Substitutions in a nanobody against a bacterial DUF4242 domain-containing protein

The target was a bacterial DUF4242 domain-containing protein, with the sequence: MPKYLIARTVPPLTEEETAAAGKRSIAVCEEMGIKWIKSYYSAKDGKFYCEYEAPSVEAIYEHGRRAQLPVDSVSLISGEFDPSMFK

The starting nanobody, numbered sequentially along its chain, was: QVKLEESGGGSVQTGGSLRLTCAASGRTSSIFAMGWFRQAPGKEREFVSGIYRRTGYTGYADSVKGRFTISRDNAKNTVDLQMNSLKPEDTAIYYCAASEGIPNLNAEEYYDYWGQGTQVTVSS

In silico complex, binder last:
């Protein structure tokens, strides 16, 4: 399946709110056959950046609606690079 | 579940003000965000303003920034929309909406609960 990077803008969240959001994401991922790989959080910027495998961009937006998680943008990841590839 | 009731709609002249109130009842502890949407005749429903209840963080449509102010009273489970400097283009049915999750405030598909709407009419 294609891999996507999702940007999300959130208000400040408590630990309880973050945990609840994560549980909703997992449940909807299982329901839709989406694989949640990793998320990065910037508290200062109020941003999550989430890495998913999904069948389409539309599936990512539907996951957001069902899990009730904001989606600012969805980018197809067509390449991944690390320093070892350039040595 | 959650029930939403709007009040405060009516008719005013251009330049006037109105204050809308949305009262939530039922399982209100589950509500994370509330917002206002509006629909003019023959047009799609559009976002007006939204607020995250616990933090008070807000969002506004560009067409209403500086003129409309959203506020909440969590003790009363209400959200108000103060509408100043009203224009004929603001004429619409105004709907209150609520979400239990963390929505994009401006995306109506994130809101599971909706009021029946209140008419706002702004005459020239």
């Amino acid at each position: 399946m294609p891999k996507y990077l999702i940007a999300r803008t959130v208000p400040p969240l408590t630990e309880e709110e973050t945990a609840a959001a994560g549980k909703r994401s997992i449940a909807v991922c299982e329901e839709m056959g989406i694989k949640w790989i990793k998320s990065y959080y910037s508290a200062k910027d109020g941003k999550f950046y989430c890495e998913y495998e999904a069948p389409s961009v539309e599936a990512i937006y539907e996951h957001g609606r069902r899990a009730q998680l904001p989606v600012d943008s969805v980018s197809l990841i067509s390449g991944e690079f690390d320093p070892s590839m350039f040595k | 579940q959650v029930k939403l009731e709007e009040s405060g709609g009516g008719s005013v002249q251009t330049g006037g003000s109105l204050r809308l109130t949305c009262a939530a009842s039922g399982r209100t502890s589950s509500i994370f965000a509330m917002g206002w949407f509006r629909q003019a005749p023959g047009k799609e429903r559009e976002f007006v303003s939204g607020i995250y209840r616990r933090t008070g963080y807000t969002g506004y449509a560009d067409s209403v920034k500086g003129r409309f102010t959203i506020s909440r009273d969590n003790a009363k489970n209400t959200v108000d929309l103060q509408m100043n400097s009203l224009k004929p283009e603001d004429t619409a049915i105004y709907y209150c909406a609520a979400s239990e999750g963390i929505p994009n405030l401006n995306a109506e598909e994130y809101y599971d609960y909706w009021g029946q709407g209140t008419q706002v009419t702004v005459s020239s």

All structures and binding outcomes here were computed, and none was measured.

The E100L design was built from the starting nanobody and was predicted to be the stronger binder. In CDR3, both Glu100 and its leucine replacement only grazed the target's Gln68. Removing a charge at the edge of the interface may have helped, but the contacts did not explain the gain. This design became the baseline.

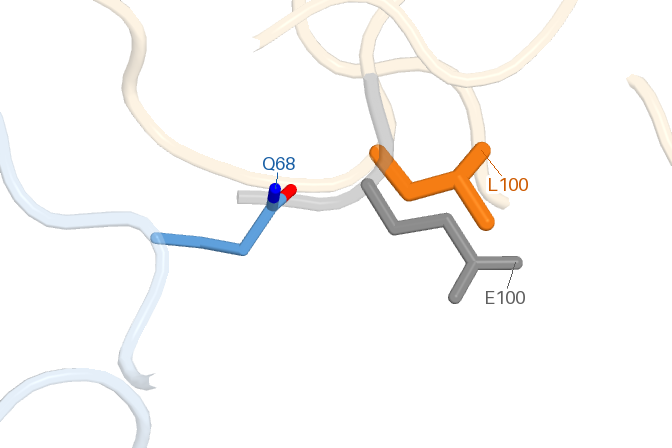
E100L beside the target's Gln68, with the old side chain gray, the new one orange and target residues blue. Only one of the repeated predictions is pictured each time, with dashes for its possible hydrogen bonds; the discussion ignores those that don't recur across predictions.

The model suggested that I102M left affinity far below the baseline. Ile102 in CDR3 had nestled against the target's Leu13 and Pro70 and shared a backbone hydrogen bond with Gln68. With methionine, the nanobody could not be placed reliably. A longer, more flexible side chain probably fitted this nonpolar patch less well than compact, branched isoleucine.

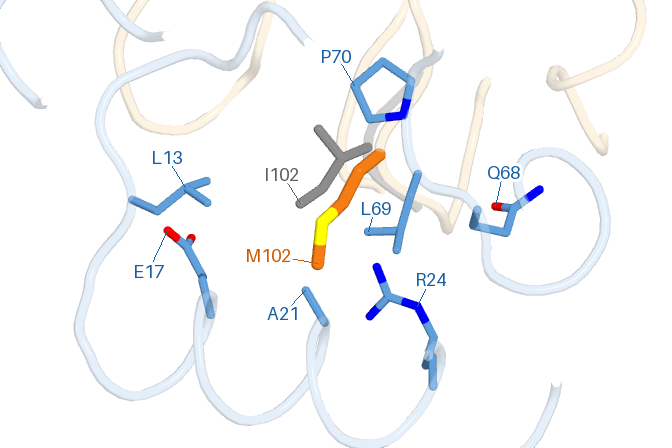
I102M laid onto the baseline pose, near the target's Leu13, Gln68 and Pro70.

For the design combining Y52M, T55F and L100W, predicted affinity declined sharply. In CDR2, Tyr52 had rested against the target's Pro11 and Thr55 had brushed Pro11 and Pro12, while Leu100 lay at the fringe of Gln68. No dependable binding mode emerged. Either the lost tyrosine ring or the added bulk could have been responsible.

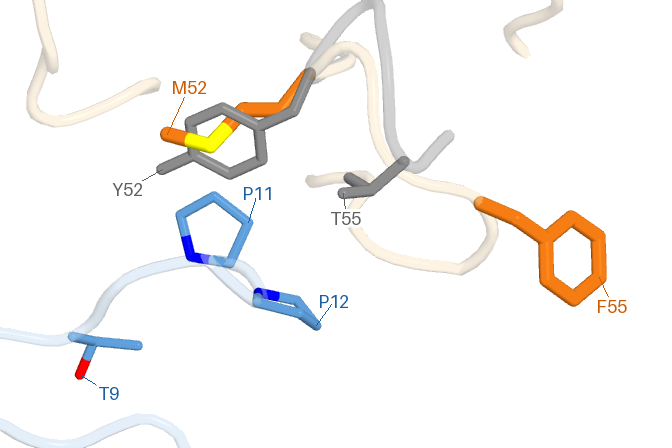
T55F and Y52M laid onto the baseline pose, near the target's Thr9, Pro11 and Pro12.

The design with T55W and G101T was expected to bind much more weakly, and its position on the target was uncertain. Thr55 had made only slight contact, but the backbone of Gly101 in CDR3 had hydrogen-bonded to the target's Gln68. Threonine allows fewer backbone shapes than glycine and may have disturbed that bond, though the large tryptophan was also a possible cause.

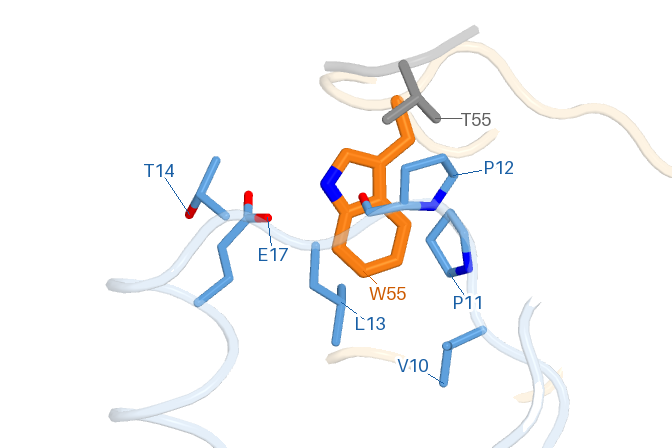
T55W laid onto the baseline pose, near the target's Pro11, Pro12 and Glu17.

The model suggested that T55V, Y57Q and E109G together raised affinity. Val55 settled against the target's Pro12, which threonine had only brushed, plausibly because a methyl group suits a proline ring better than a hydroxyl does. Tyr57 in CDR2 had lain against Pro12, whereas Gln57 met Pro11. Gly109 in CDR3 gave up the glutamate's contact with the target's Arg65, and the nanobody's Phe32 gained one with Leu13. The gain could not be assigned to any one substitution, and all three entered the baseline.

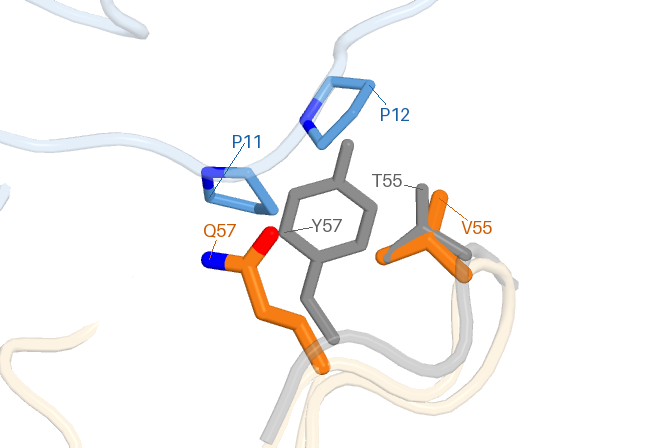
T55V and Y57Q beside the target's Pro11 and Pro12.

With Y52W and V55Y, computed affinity fell steeply. Trp52 spread over the target's Thr9, Val10 and Pro11, where tyrosine had met only Pro11, and Tyr55 kept the valine's contact with Pro12. The contacts did not account for the loss, but they showed that covering more of the target need not give a better prediction.

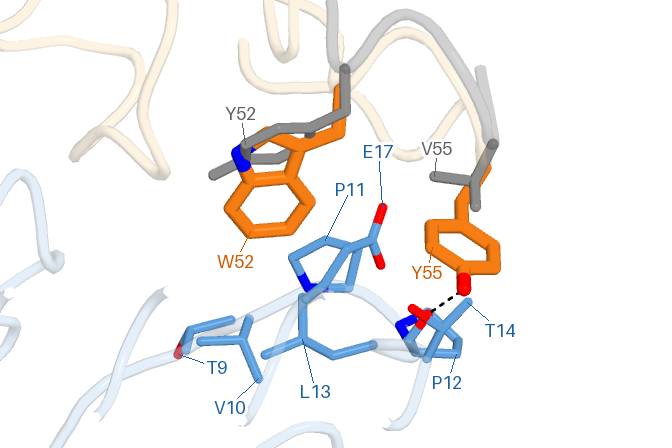
Y52W and V55Y beside the target's Thr9, Val10, Pro11 and Pro12.

The design carrying F32V and I102N was predicted to be a far weaker binder. Phe32 in CDR1 had lain against the target's Pro11, Leu13 and Glu17, and Ile102 by now reached Val10 as well as Leu13 and Pro70. The new design had no reliable placement. Shrinking one side chain and making the other polar probably stripped nonpolar cover from the same patch around Leu13.

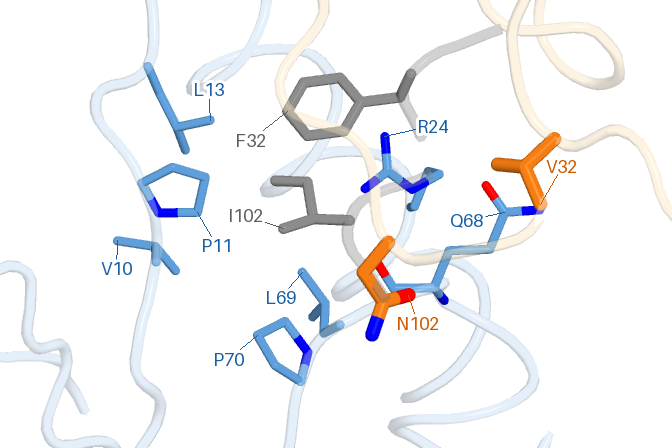
I102N and F32V near the target's Val10, Pro11, Leu13 and Pro70.

The model put affinity much lower with I102P and could not settle on a binding mode. Proline is nonpolar, but it lacks a backbone NH and constrains the loop. It may have compromised both the isoleucine's backbone bond to the target's Gln68 and its fit against Val10, Leu13 and Pro70.

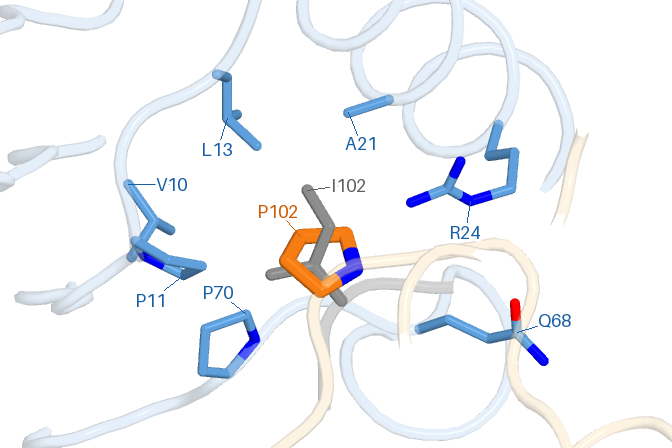
I102P near the target's Val10, Leu13, Gln68 and Pro70.

For R54H, L100P and Y110R together, predicted affinity dropped heavily. Arg54 in CDR2 had formed a salt bridge with the target's Glu17 and a hydrogen bond to the Pro12 backbone. Tyr110 in CDR3 had lain against the target's Gly64, Arg65, Gln68, Leu69 and Pro70, hydrogen-bonding to Gln68 through its own backbone and also to the backbone of Leu69. The new complex was poorly defined. Histidine is shorter than arginine and usually neutral, Arg110 would bring positive charge near the target's Arg65, and proline at the peripheral position 100 could bend CDR3, so any of them might have contributed.

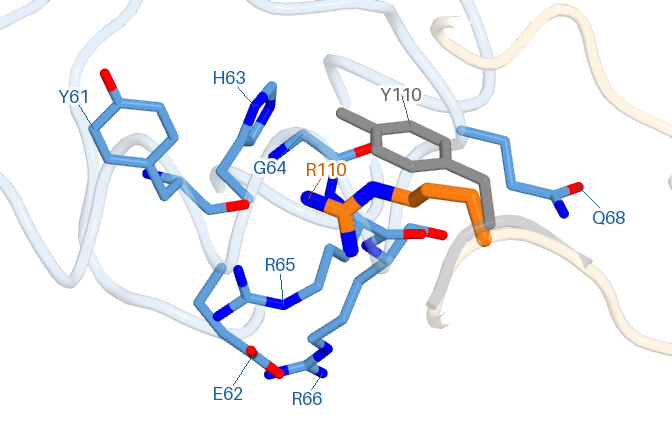
Y110R laid onto the baseline pose, near the target's Gly64, Arg65 and Gln68.

The R54A design was expected to be much weaker than the baseline. Alanine made no lasting contact, so the salt bridge to the target's Glu17 and the bond to Pro12 disappeared. The nanobody's Tyr110 also lost its backbone bond to Gln68. This lone substitution suggested that the arginine helped to seat the wider interface.

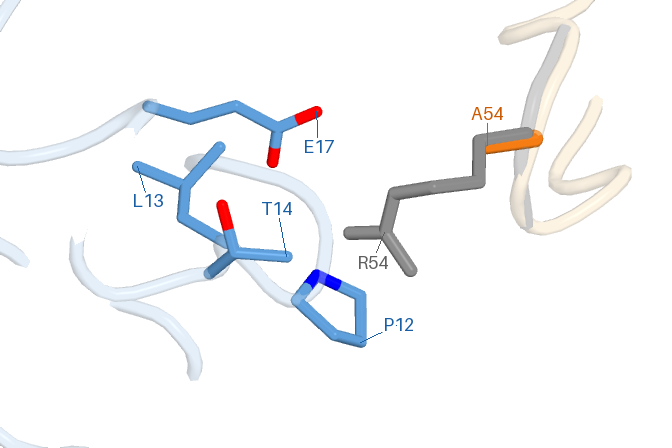
R54A near the target's Pro12 and Glu17.

The model suggested that I102F lowered affinity greatly, and it gave no trustworthy complex. Phenylalanine kept the position hydrophobic, but its broad, flat ring was probably a poor match for the space that isoleucine filled between the target's Val10, Leu13 and Pro70. As with methionine, shape seemed to matter as well as nonpolar character.

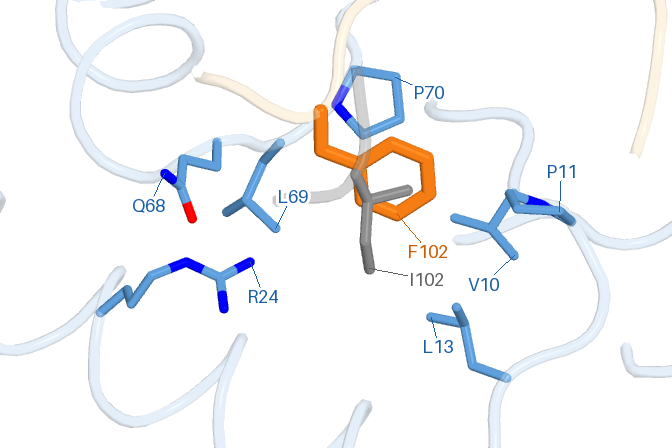
I102F near the target's Val10, Leu13 and Pro70.

For D112Y, computed affinity declined sharply. Asp112 in CDR3 had hydrogen-bonded to the target's Gln68, and with tyrosine the nanobody's placement became uncertain. A short carboxylate is a good acceptor for a glutamine amide, and the much longer aromatic side chain probably could not reproduce that geometry.

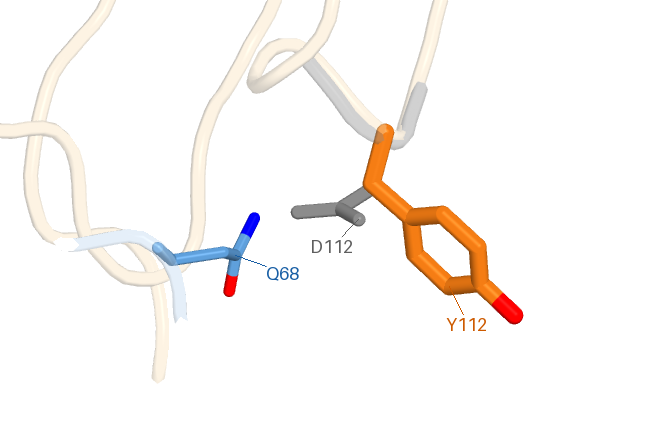
D112Y laid onto the baseline pose, near the target's Gln68.

The design pairing P103M with Y110S was predicted to bind far more weakly and found no convincing binding mode. Pro103 in CDR3 had only skimmed the target's Pro70, though its rigidity may have shaped the loop. Serine retained a hydroxyl but lacked the ring with which Tyr110 had covered the target around Gly64, Arg65 and Leu69.

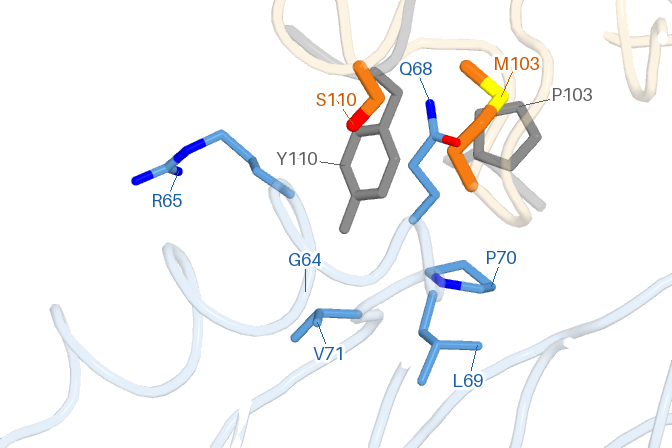
Y110S and P103M laid onto the baseline pose, near the target's Gly64, Arg65, Leu69 and Pro70.

According to the model, Y52N with Y110S left affinity much lower, again without a reliable complex. Small polar side chains replaced both the ring against the target's Pro11 and the ring beside Arg65 and Pro70. Aromatic rings stack well on prolines, so either loss could have mattered.

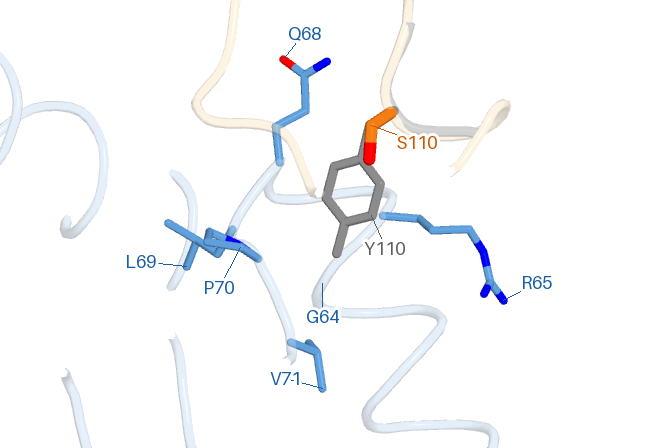
Y110S laid onto the baseline pose, near the target's Gly64, Arg65, Gln68 and Pro70.

With Y52I, I102F and D112Y, predicted affinity fell a long way, and the complex was ill defined. The design altered the contacts with the target's Pro11, the Leu13 patch and Gln68 at once. I102F and D112Y had each caused a large predicted loss alone, so little could be learned about Ile52.

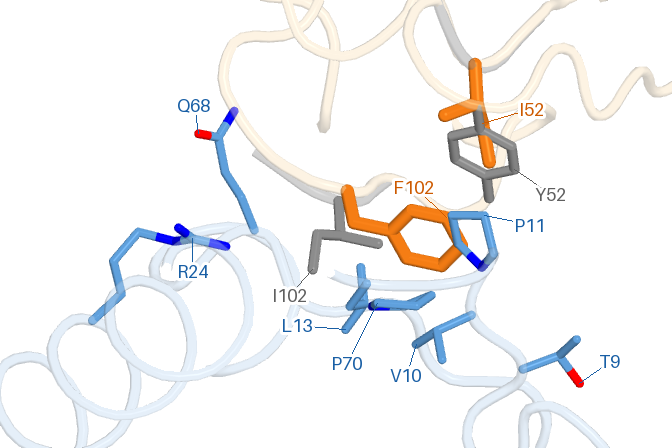
I102F and Y52I laid onto the baseline pose, near the target's Pro11, Leu13 and Pro70.

The design with R53L and P103V was expected to be a much weaker binder. Neither arginine nor leucine at position 53 in CDR2 made a persistent contact, and Val103 skimmed the target's Pro70 as proline had. Elsewhere, the nanobody's Gln57 left Pro11, Asn104 lost its hydrogen bond to the Val71 backbone, and Tyr110 stopped resting against Gln68. One or both of the replaced residues probably supported the loops that made those contacts.

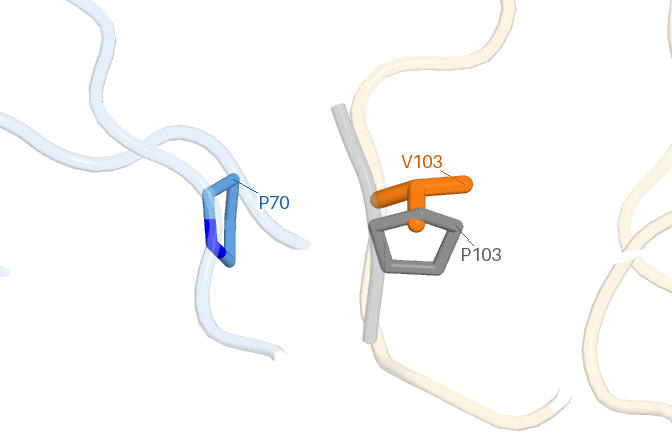
P103V beside the target's Pro70.

The model suggested that Y110V with D112Y reduced affinity greatly, and it could not position the nanobody with confidence. Both original residues had hydrogen-bonded to the target's Gln68, and valine was probably too small to cover the surface that Tyr110 had occupied. D112Y had been damaging by itself, however, so the share due to valine was unknown.

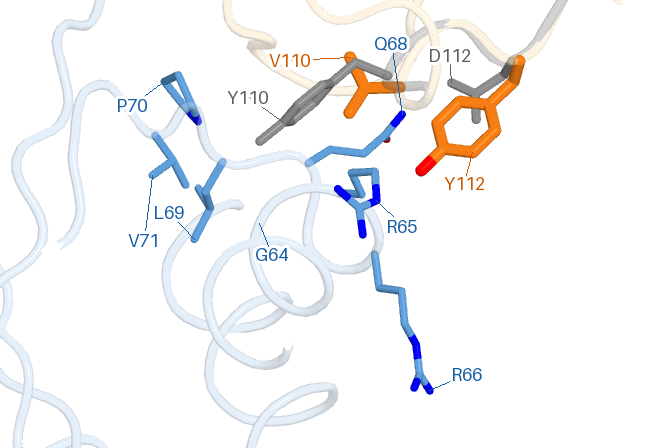
Y110V and D112Y laid onto the baseline pose, near the target's Arg65, Gln68 and Leu69.

For L100M, I102L and Y110F together, computed affinity declined steeply, and no dependable complex formed despite the conservative chemistry. Position 100 had only grazed the target's Gln68. Leucine moved the branch point of the side chain facing Val10, Leu13 and Pro70, and phenylalanine removed the hydroxyl that presumably bonded to the Leu69 backbone. Their effects could not be separated.

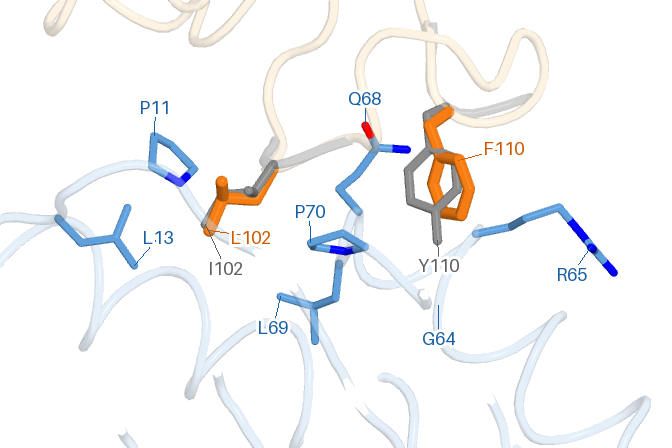
I102L and Y110F near the target's Leu13, Gln68, Leu69 and Pro70.

The design with L105F and G109E was predicted to bind more strongly than the baseline. The restored Glu109 again lay against the target's Arg65, a favorable pairing of charges, although no salt bridge was seen. Neither leucine nor phenylalanine at position 105 in CDR3 made steady contact, so any effect there was probably indirect. Both substitutions were kept, and neither could be credited alone.

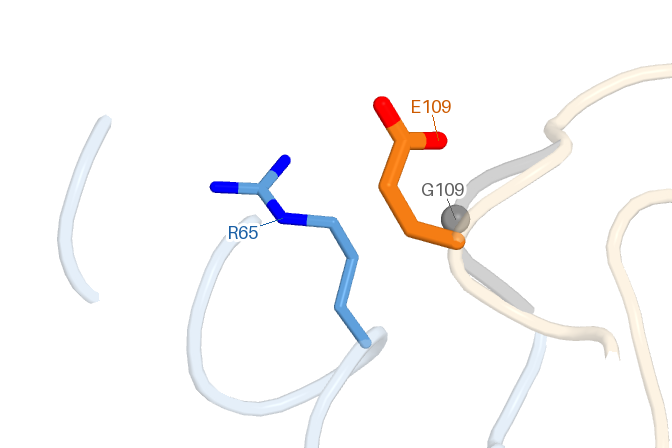
G109E beside the target's Arg65.

That design was the best overall, with a confidently modelled interface and predicted binding far stronger than at the start. It carried T55V, Y57Q, E100L and L105F: QVKLEESGGGSVQTGGSLRLTCAASGRTSSIFAMGWFRQAPGKEREFVSGIYRRVGQTGYADSVKGRFTISRDNAKNTVDLQMNSLKPEDTAIYYCAASLGIPNFNAEEYYDYWGQGTQVTVSS

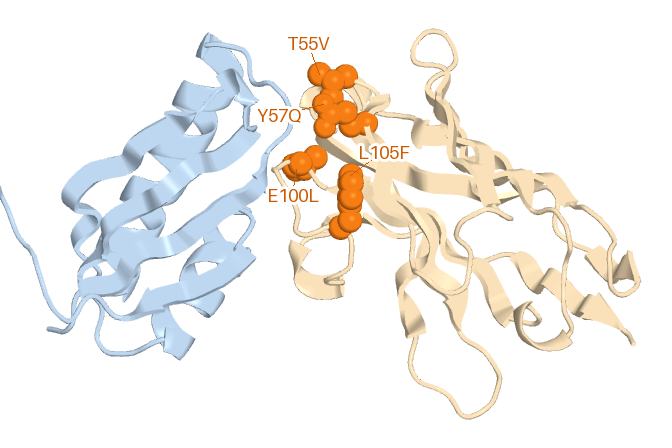
The final complex, with the target pale blue, the nanobody pale orange and side chains that differ from the start as orange spheres.

The predictions favored a nanobody that covers the target's proline-containing loops while keeping specific polar contacts. The clearest evidence, from single substitutions, supported compact, branched Ile102 against the target's Val10, Leu13 and Pro70, long, positive Arg54 reaching Glu17 and the Pro12 backbone, and short, acidic Asp112 bonded to Gln68. Combined substitutions were consistent with keeping aromatic Phe32 and Tyr52 at the target's Pro11, Gly101 for its backbone bond to Gln68, and Tyr110, which finally hydrogen-bonded to the backbones of both Gly64 and Leu69. The best design also placed Asn104 at the target's Pro70 and Val71, Gln57 at Pro11 and Glu109 at Arg65.

Predicted gains came from the margins, with leucine at position 100 and, in combinations, valine at 55, glutamine at 57 and phenylalanine at 105. The predictions argued against reshaping Ile102, shortening Arg54 or putting a bulky ring in place of Asp112. Less directly, they disfavored replacing Tyr52 or Tyr110, adding an aromatic side chain at position 55, and changing Arg53 and Pro103 together, even though those two residues hardly met the target.